Student: What is the target?

Tutor: A cation efflux system protein from Enterobacteriaceae, possibly just one domain of it. The site is a mostly helical surface mixing charged and hydrophobic side chains.

Student: Here is the target sequence: MCRLALPGFIDKVYPLTVGDKVQKGTPLLDLTIPDWVEAQSEYLLLRETGGTATQTEGILERLRLAGMPEADIRRLIATQKIQTRFTLKAPNWMA

And the starting antibody Fv: VH: QVQLQQWGAGLLKPSETLSLTCAVYGGPIHNQLWSWIRQPPGKGLEWIGEITTSGIANYNPSLKSRVTISVDTSKNQFSLKLSSVTAADTAVYYCARITSNGDSLNFTNWGQGTLVTVSS VL: DVVMTQSPLSLPVTPGEPASISCRSSQSALDDDGKNLLDWYLQKPGQSPQLLIYLASNRASGVPDRFSGSGSGTDFTLKISRVEAEDVGVYYCMQYLDDQRTFGQGTKVEIK

Folding the sequences together gives this model.
């Protein structure tokens, strides 16, 4: 179950075979969430223009609380590339 | 060019807490990923974990219950604590910076290594 | 858990001759974009490790072109076309799959 519902678009639904058990990490959906894309753009702009650690960390915390996976946040920091497609994967309770 | 210098106590007794510090020179600590890796004598490398300045951490599951990585922005340093050590935790410990090449996240800058020995 | 298996674990070589190191992952290292999240590191005697190859086949900055990486999915190879004395050390593959980092056991390359 998603922790927070945000406005977004379902780009893809992954097929599941009838009778299959869903294991942790199984892809379920690909999503585009415009608010996440905009927040990533704001983060990168502040980072490039000399924003304080408090400012940039604040945006990253908002993304984390809005449900962006921590792995994707770490990837944003390292690559400095906006991520527009997010794959929702099965959590433990569906396995 | 980013350079890493590390230090900490090299000799511990069983049950003590390992504590190492890594100072970052030539660049800020925020907006980066930082990691610890260890290598027992005569053995291979083992990833311990990684962290952002905002505290978003990812730990090796085999160590997660005993490990904490922290960042001190004011000192431009990050640290490793490993609780309840045993002789099996004897290793050379490295701090490292993670950067990207393409979409891969790689260890690109390494500290000099610190041997930590846990007595029997 | 992902297991990375290197072979051989010890590789004595004659200078000027080729060397080949195999790395096998217990599960695919391909990400959603078809990229192999597989690195090679070299640890020379008495030194910290250094990156040689990223994304299975790309040489890191400053790495001589005698080093090449290949493979996809679960099977990867590092080749040295002509081994030089400075190439001795322990070679590690590492995968970054599902945000977990796992090294192979290492392959010690030494001059025989």
């Amino acid at each position: 179950m998603c922790r927070l519902a945000l406005p977004g678009f379902i780009d893809k639904v992954y097929p599941l075979t009838v009778g299959d058990k869903v294991q942790k990490g199984t892809p379920l959906l690909d999503l585009t969430i415009p608010d996440w894309v905009e927040a990533q753009s704001e983060y990168l702009l502040l980072r490039e223009t000399g924003g304080t650690a408090t400012q940039t960390e604040g945006i990253l915390e908002r993304l984390r609380l809005a449900g962006m996976p921590e792995a994707d946040i770490r990837r944003l920091i390292a690559t400095q590339k906006i991520q527009t497609r997010f794959t929702l994967k099965a959590p433990n309770w569906m396995a | 060019q980013v350079q890493l210098q590390q230090w900490g106590a090299g000799l511990l007794k069983p049950s003590e807490t390992l504590s190492l510090t890594c100072a970052v020179y030539g660049g800020p600590i925020h907006n980066q990923l930082w990691s610890w890796i260890r290598q027992p004598p005569g053995k291979g490398l083992e990833w311990i974990g990684e962290i952002t300045t905002s505290g978003i951490a990812n730990y090796n599951p085999s160590l997660k219950s005993r490990v904490t990585i922290s960042v001190d922005t004011s000192k431009n340093q990050f640290s490793l604590k490993l609780s309840s050590v045993t002789a099996a935790d004897t290793a050379v410990y490295y701090c490292a910076r993670i950067t990207s090449n393409g979409d891969s996240l790689n260890f690109t800058n390494w500290g000099q290594g610190t041997l930590v020995t846990v007595s029997s | 858990d992902v297991v990375m298996t290197q072979s051989p674990l010890s590789l004595p070589v004659t200078p000027g001759e080729p060397a080949s190191i195999s790395c096998r992952s217990s599960q695919s290292a391909l990400d959603d974009d078809g990229k192999n999240l597989l690195d090679w590191y070299l640890q020379k005697p008495g030194q910290s490790p250094q990156l040689l190859i990223y994304l299975a086949s790309n040489r890191a900055s400053g790495v001589p072109d005698r080093f090449s990486g290949s493979g996809s999915g679960t099977d990867f190879t590092l080749k040295i076309s002509r081994v030089e004395a400075e190439d001795v050390g322990v070679y590690y593959c590492m995968q970054y799959l599902d945000d977990q980092r796992t090294f192979g056991q290492g392959t010690k390359v030494e001059i025989k």

Tutor: Numbering is sequential along each chain. Antibody residues are labelled heavy or light, and unlabelled ones are the target's. Every structure and binding effect here is computed, not measured.

Student: Is a candidate with heavy Gln32→Tyr and Thr52→Val plus light Asp32→Asn and Asn36→Ser predicted to bind less well than the start?

Tutor: Yes, less well. Light Asn32 gains a hydrogen bond to Thr87 and heavy Val52 reaches Arg74, but heavy Glu50 loses its salt bridge to Arg74, which may matter more.

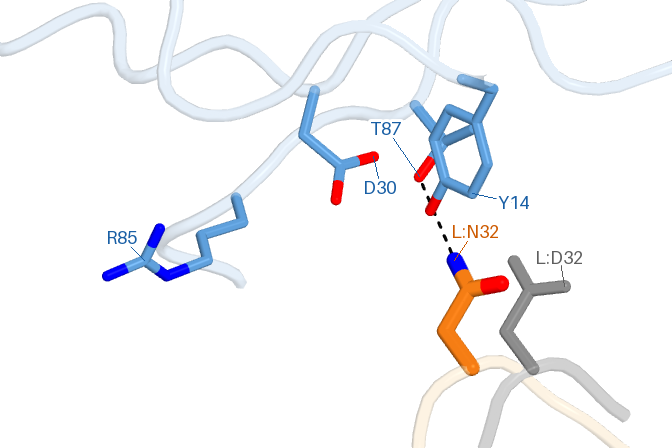
Light Asp32→Asn near Arg85 and Thr87, with the old side chain gray, the new one orange and target residues blue. Only one of the repeated predictions is pictured each time, with dashes for its possible hydrogen bonds; the description keeps to bonds found in a majority of the models.

Student: What do heavy Asn31→Ile and Ile56→Trp with light Asp32→Glu and Leu37→Ile do to the complex's predicted strength?

Tutor: They weaken it. Heavy Trp56 covers more surface and light Glu32 pairs with Lys89, but heavy Ile31 cannot keep asparagine's hydrogen bond to Tyr43. The heavy Glu50 bridge disappears again.

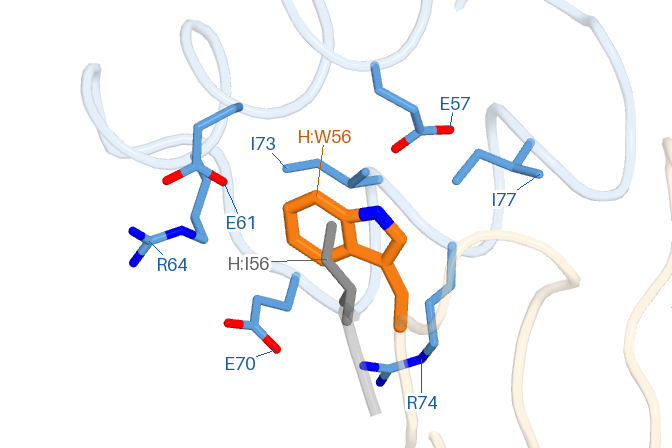
Heavy Ile56→Trp near Arg64, Glu70, Ile73 and Ile77.

Student: How would heavy Ala57→Thr, Ser100→Phe and Asp103→Asn with light Asn36→Ser change the modelled interaction?

Tutor: They would weaken it greatly, leaving no reliable pose. Possibly phenylalanine crowds the spot where heavy Ser100 bonded to Ala78's backbone, or heavy Asp103's salt bridge to Lys81 is missed.

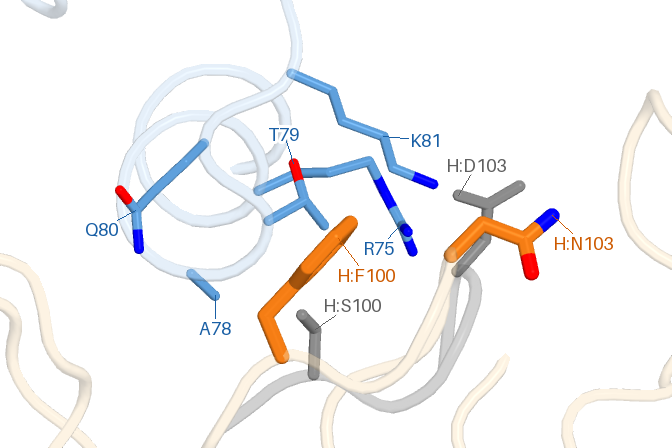
Heavy Ser100→Phe and Asp103→Asn laid onto the earlier pose, near Ala78, Thr79 and Lys81.

Student: True or false: heavy Glu50→Trp is predicted to favor binding.

Tutor: False; it strongly disfavors it, and no dependable pose emerges. This lone substitution replaces Arg74's salt-bridge partner in CDR-H2 with a large neutral ring, so lost charge, added bulk or both may be responsible.

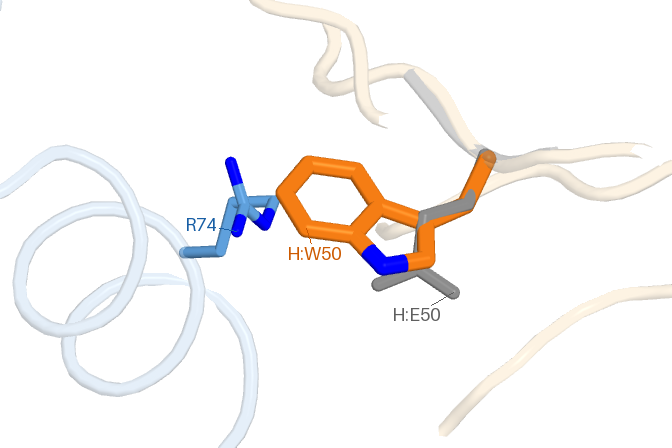
Heavy Glu50→Trp laid onto the earlier pose, near Arg74.

Student: Is the heavy Ser54→Ala candidate expected to bind less well?

Tutor: No, better, and it becomes the running best. Serine rested against Glu57; alanine also reaches Leu60, while heavy Thr53 gains a hydrogen bond to Glu57. CDR-H2 may simply settle better against this helix.

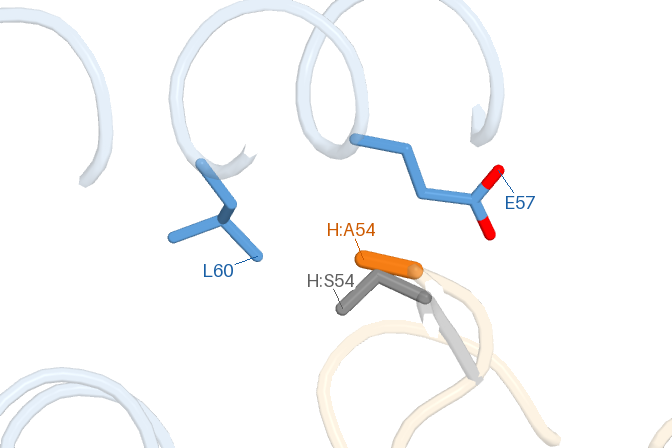
Heavy Ser54→Ala beside Glu57 and Leu60.

Student: What do heavy Thr52→Val and Gly55→Ser with light Tyr96→Leu do to predicted strength?

Tutor: They increase it, and all carry forward. Heavy Ser55 bonds to Glu61 and touches Arg64, where glycine had no steady contact. Heavy position 52 shifts from Ile77 to Arg74, while light Leu96 makes no lasting contact. The credit cannot be divided.

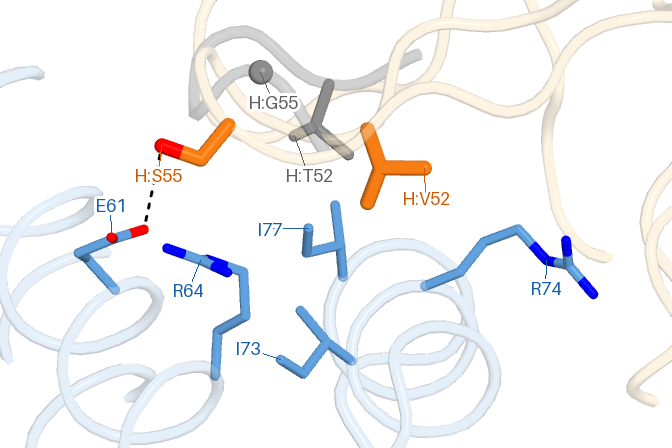
Heavy Thr52→Val and Gly55→Ser near Glu61, Arg64, Arg74 and Ile77.

Student: How would heavy Ile56→Val and Ser100→Gly with light Leu96→Ile change the modelled interaction?

Tutor: They would weaken it. The shorter heavy Val56 keeps Arg64 but loses Glu70 and Ile73. Heavy Gly100 trades side-chain packing for a backbone hydrogen bond to Ala78. Thinner packing is a plausible cause.

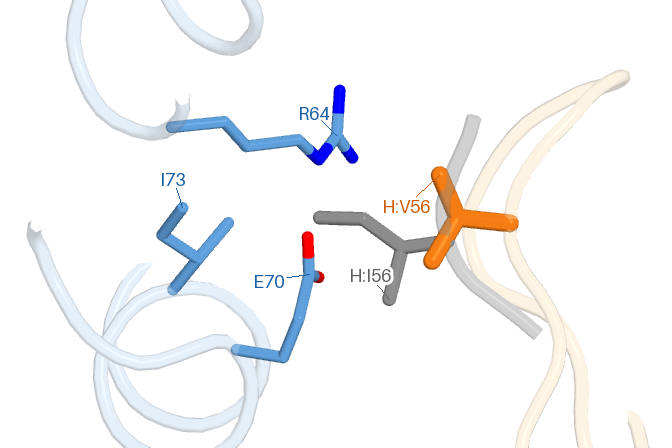
Heavy Ile56→Val near Arg64, Glu70 and Ile73.

Student: True or false: heavy Leu33→Phe would improve predicted binding.

Tutor: False; it is far worse. The ring in CDR-H1 keeps leucine's contacts with Arg74 and Ile77 and adds Ala78, yet heavy Glu50 loses its bridge. The extra bulk probably disturbs that pairing.

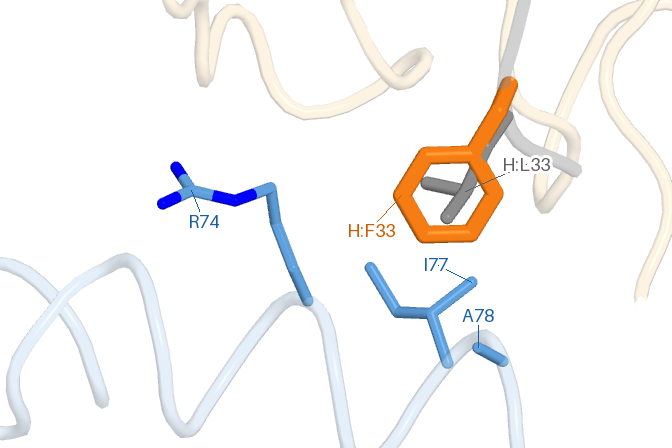
Heavy Leu33→Phe against Arg74, Ile77 and Ala78.

Student: Do heavy Thr53→Met, Ile56→Gln and Asp103→Leu with light Leu96→Gln bind less well in the predictions?

Tutor: Yes, less well. Heavy Met53 adds contact with Glu57, but polar heavy Gln56 lets go of Glu70 and Ile73, and uncharged heavy Leu103 cannot pair with Lys81.

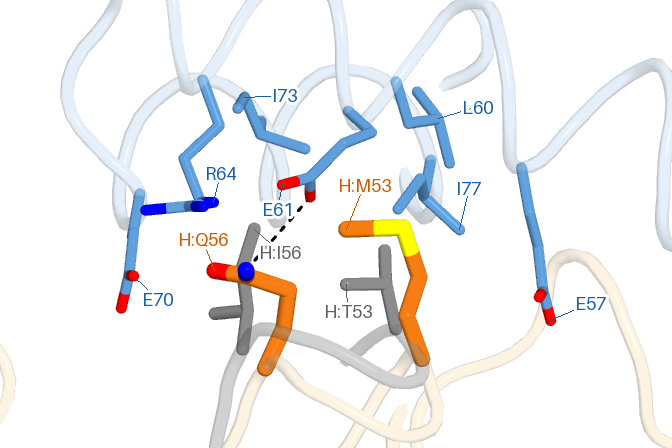
Heavy Ile56→Gln and Thr53→Met near Glu57, Leu60, Arg64 and Ile73.

Student: What do heavy Ala54→Ser and Asn58→His with light Asp99→Asn and Arg101→Tyr do to computed strength?

Tutor: They raise it, giving a new running best. Heavy His58 gains a hydrogen bond to Glu70, and the restored heavy Ser54 now bonds to Glu57, which alanine had come merely to graze. Light Asn99 holds Arg74 by a hydrogen bond instead of a salt bridge. Light Tyr101 only brushes Arg74, though removing a positive charge nearby could help.

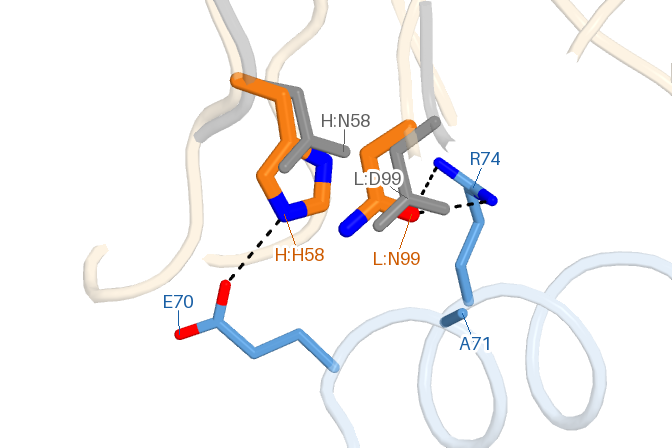
Light Asp99→Asn and heavy Asn58→His near Glu70 and Arg74.

Student: How would heavy Asn31→His, His58→Asn and Asn101→Pro with light Asn99→Asp change the predicted interaction?

Tutor: They would weaken it sharply. Light Asp99 regains its salt bridge, but heavy His31 loses the hydrogen bond to Thr56 and heavy Asn58 the one to Glu70. Proline might also distort CDR-H3.

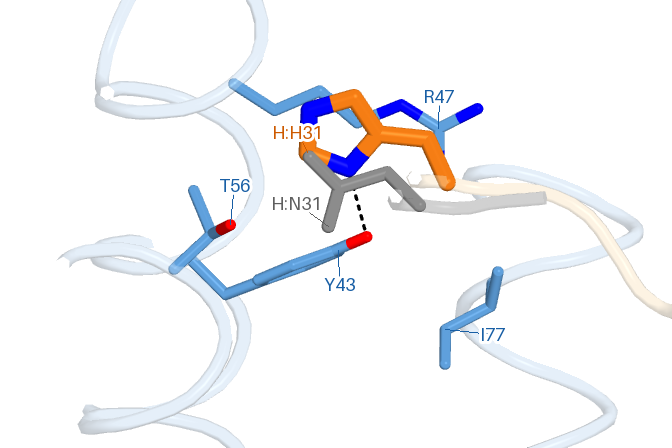
Heavy Asn31→His near Tyr43, Arg47 and Thr56.

Student: True or false: heavy Ser55→Leu would favor binding in the model.

Tutor: False; it is about unchanged, so serine stays. Leucine leans on Glu61 instead of hydrogen bonding to it, suggesting that bond is replaceable.

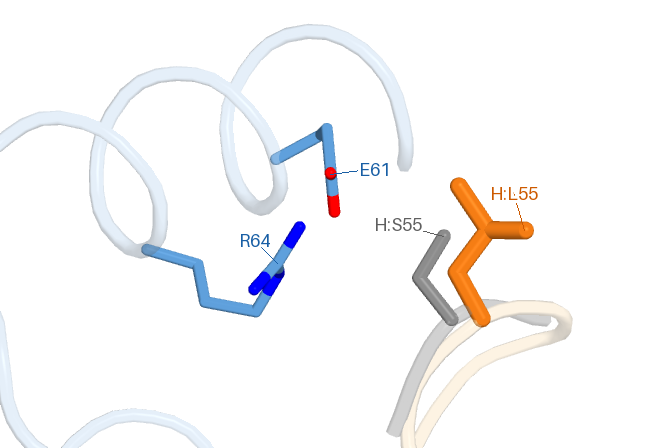
Heavy Ser55→Leu beside Glu61 and Arg64.

Student: Is a candidate with heavy His30→Thr, Val52→Thr, Thr53→Ser and His58→Gly expected to bind less well?

Tutor: Yes, far less well. Heavy positions 30, 53 and 58 all shrink, losing Ala53, Leu60 and Glu70 respectively. Heavy Thr52's added contact with Ile77 apparently cannot compensate.

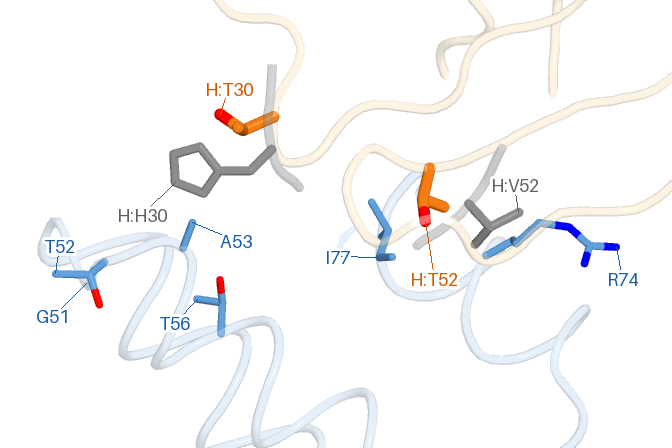
Heavy Val52→Thr and His30→Thr near Ala53, Arg74 and Ile77.

Student: What do heavy Ile56→His and Ser100→Met with light Asp33→Glu and Asp98→Glu do to predicted strength?

Tutor: They lower it greatly. Heavy His56 bonds to Glu70 but leaves Ile73, while heavy His58 loses its own Glu70 bond. Heavy Met100 reaches Arg75 and light Glu98 pairs with Lys24, seemingly without offsetting those losses.

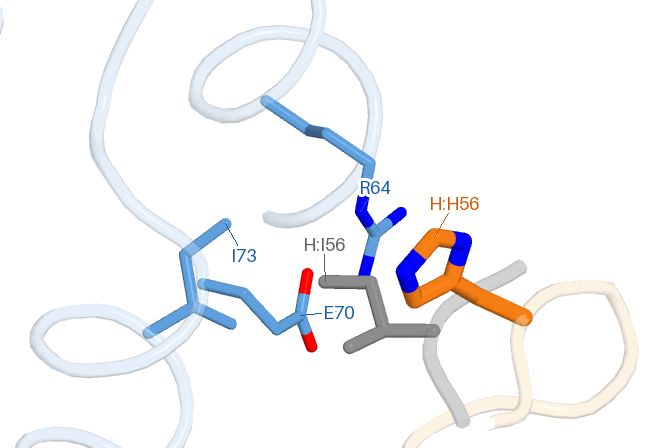
Heavy Ile56→His near Arg64, Glu70 and Ile73.

Student: How would heavy Asn31→Asp, Ser54→Ala and Leu105→Lys with light Tyr101→Lys change the modelled interaction?

Tutor: They would weaken it severely, with no trustworthy pose to inspect. Both lysines replace residues near Arg74, so repulsion is plausible. Heavy Asn31's hydrogen bonds may also suffer, and alanine lacks serine's hydroxyl for Glu57.

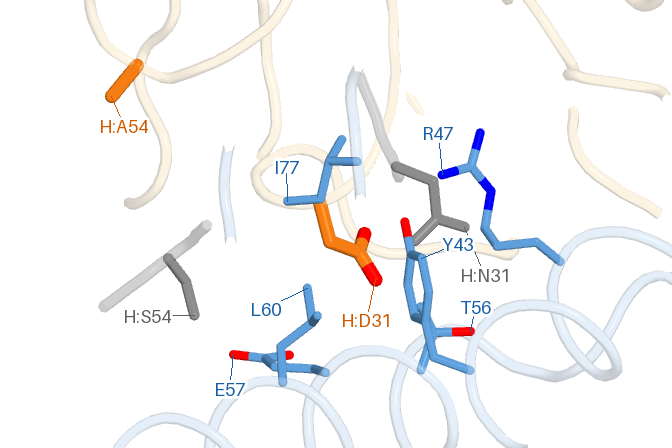
Heavy Asn31→Asp and Ser54→Ala near Tyr43, Arg47, Thr56 and Glu57.

Student: Which design is best overall?

Tutor: The one carrying heavy Val52, Ser55 and His58 with light Leu96, Asn99 and Tyr101. It is predicted to bind far better than the start, with a confidently modelled interface: VH: QVQLQQWGAGLLKPSETLSLTCAVYGGPIHNQLWSWIRQPPGKGLEWIGEIVTSSIAHYNPSLKSRVTISVDTSKNQFSLKLSSVTAADTAVYYCARITSNGDSLNFTNWGQGTLVTVSS VL: DVVMTQSPLSLPVTPGEPASISCRSSQSALDDDGKNLLDWYLQKPGQSPQLLIYLASNRASGVPDRFSGSGSGTDFTLKISRVEAEDVGVYYCMQLLDNQYTFGQGTKVEIK

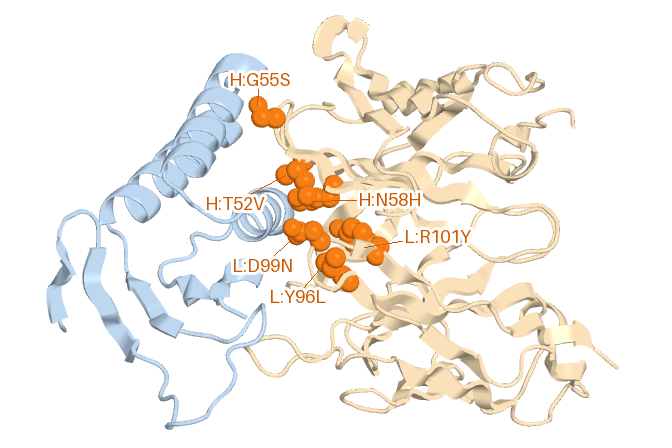
The final complex, target pale blue and binder pale orange, with side chains that differ from the start as orange spheres.

Student: So what does this target want?

Tutor: The predictions favor surrounding Arg74 with acidic heavy Glu50, aliphatic heavy Leu33, Val52 and Leu105, and a polar partner at light 99. They favor heavy Asn31 bonding to Tyr43, Arg47 and Thr56, heavy Ile56 reaching Ile73, and heavy His58 bonding to Glu70. In CDR-H3, they favor small heavy Ser100 against Ala78 and acidic heavy Asp103 facing Lys81. Many of these preferences are inferred from grouped substitutions. Heavy 54 suits serine or alanine depending on context, and heavy 55 accepts serine or leucine.

The predictions argue against large rings at heavy 33 and 50 and, less certainly, positive charge near Arg74. Extra contacts seem a poor trade when they cost heavy Glu50 its salt bridge.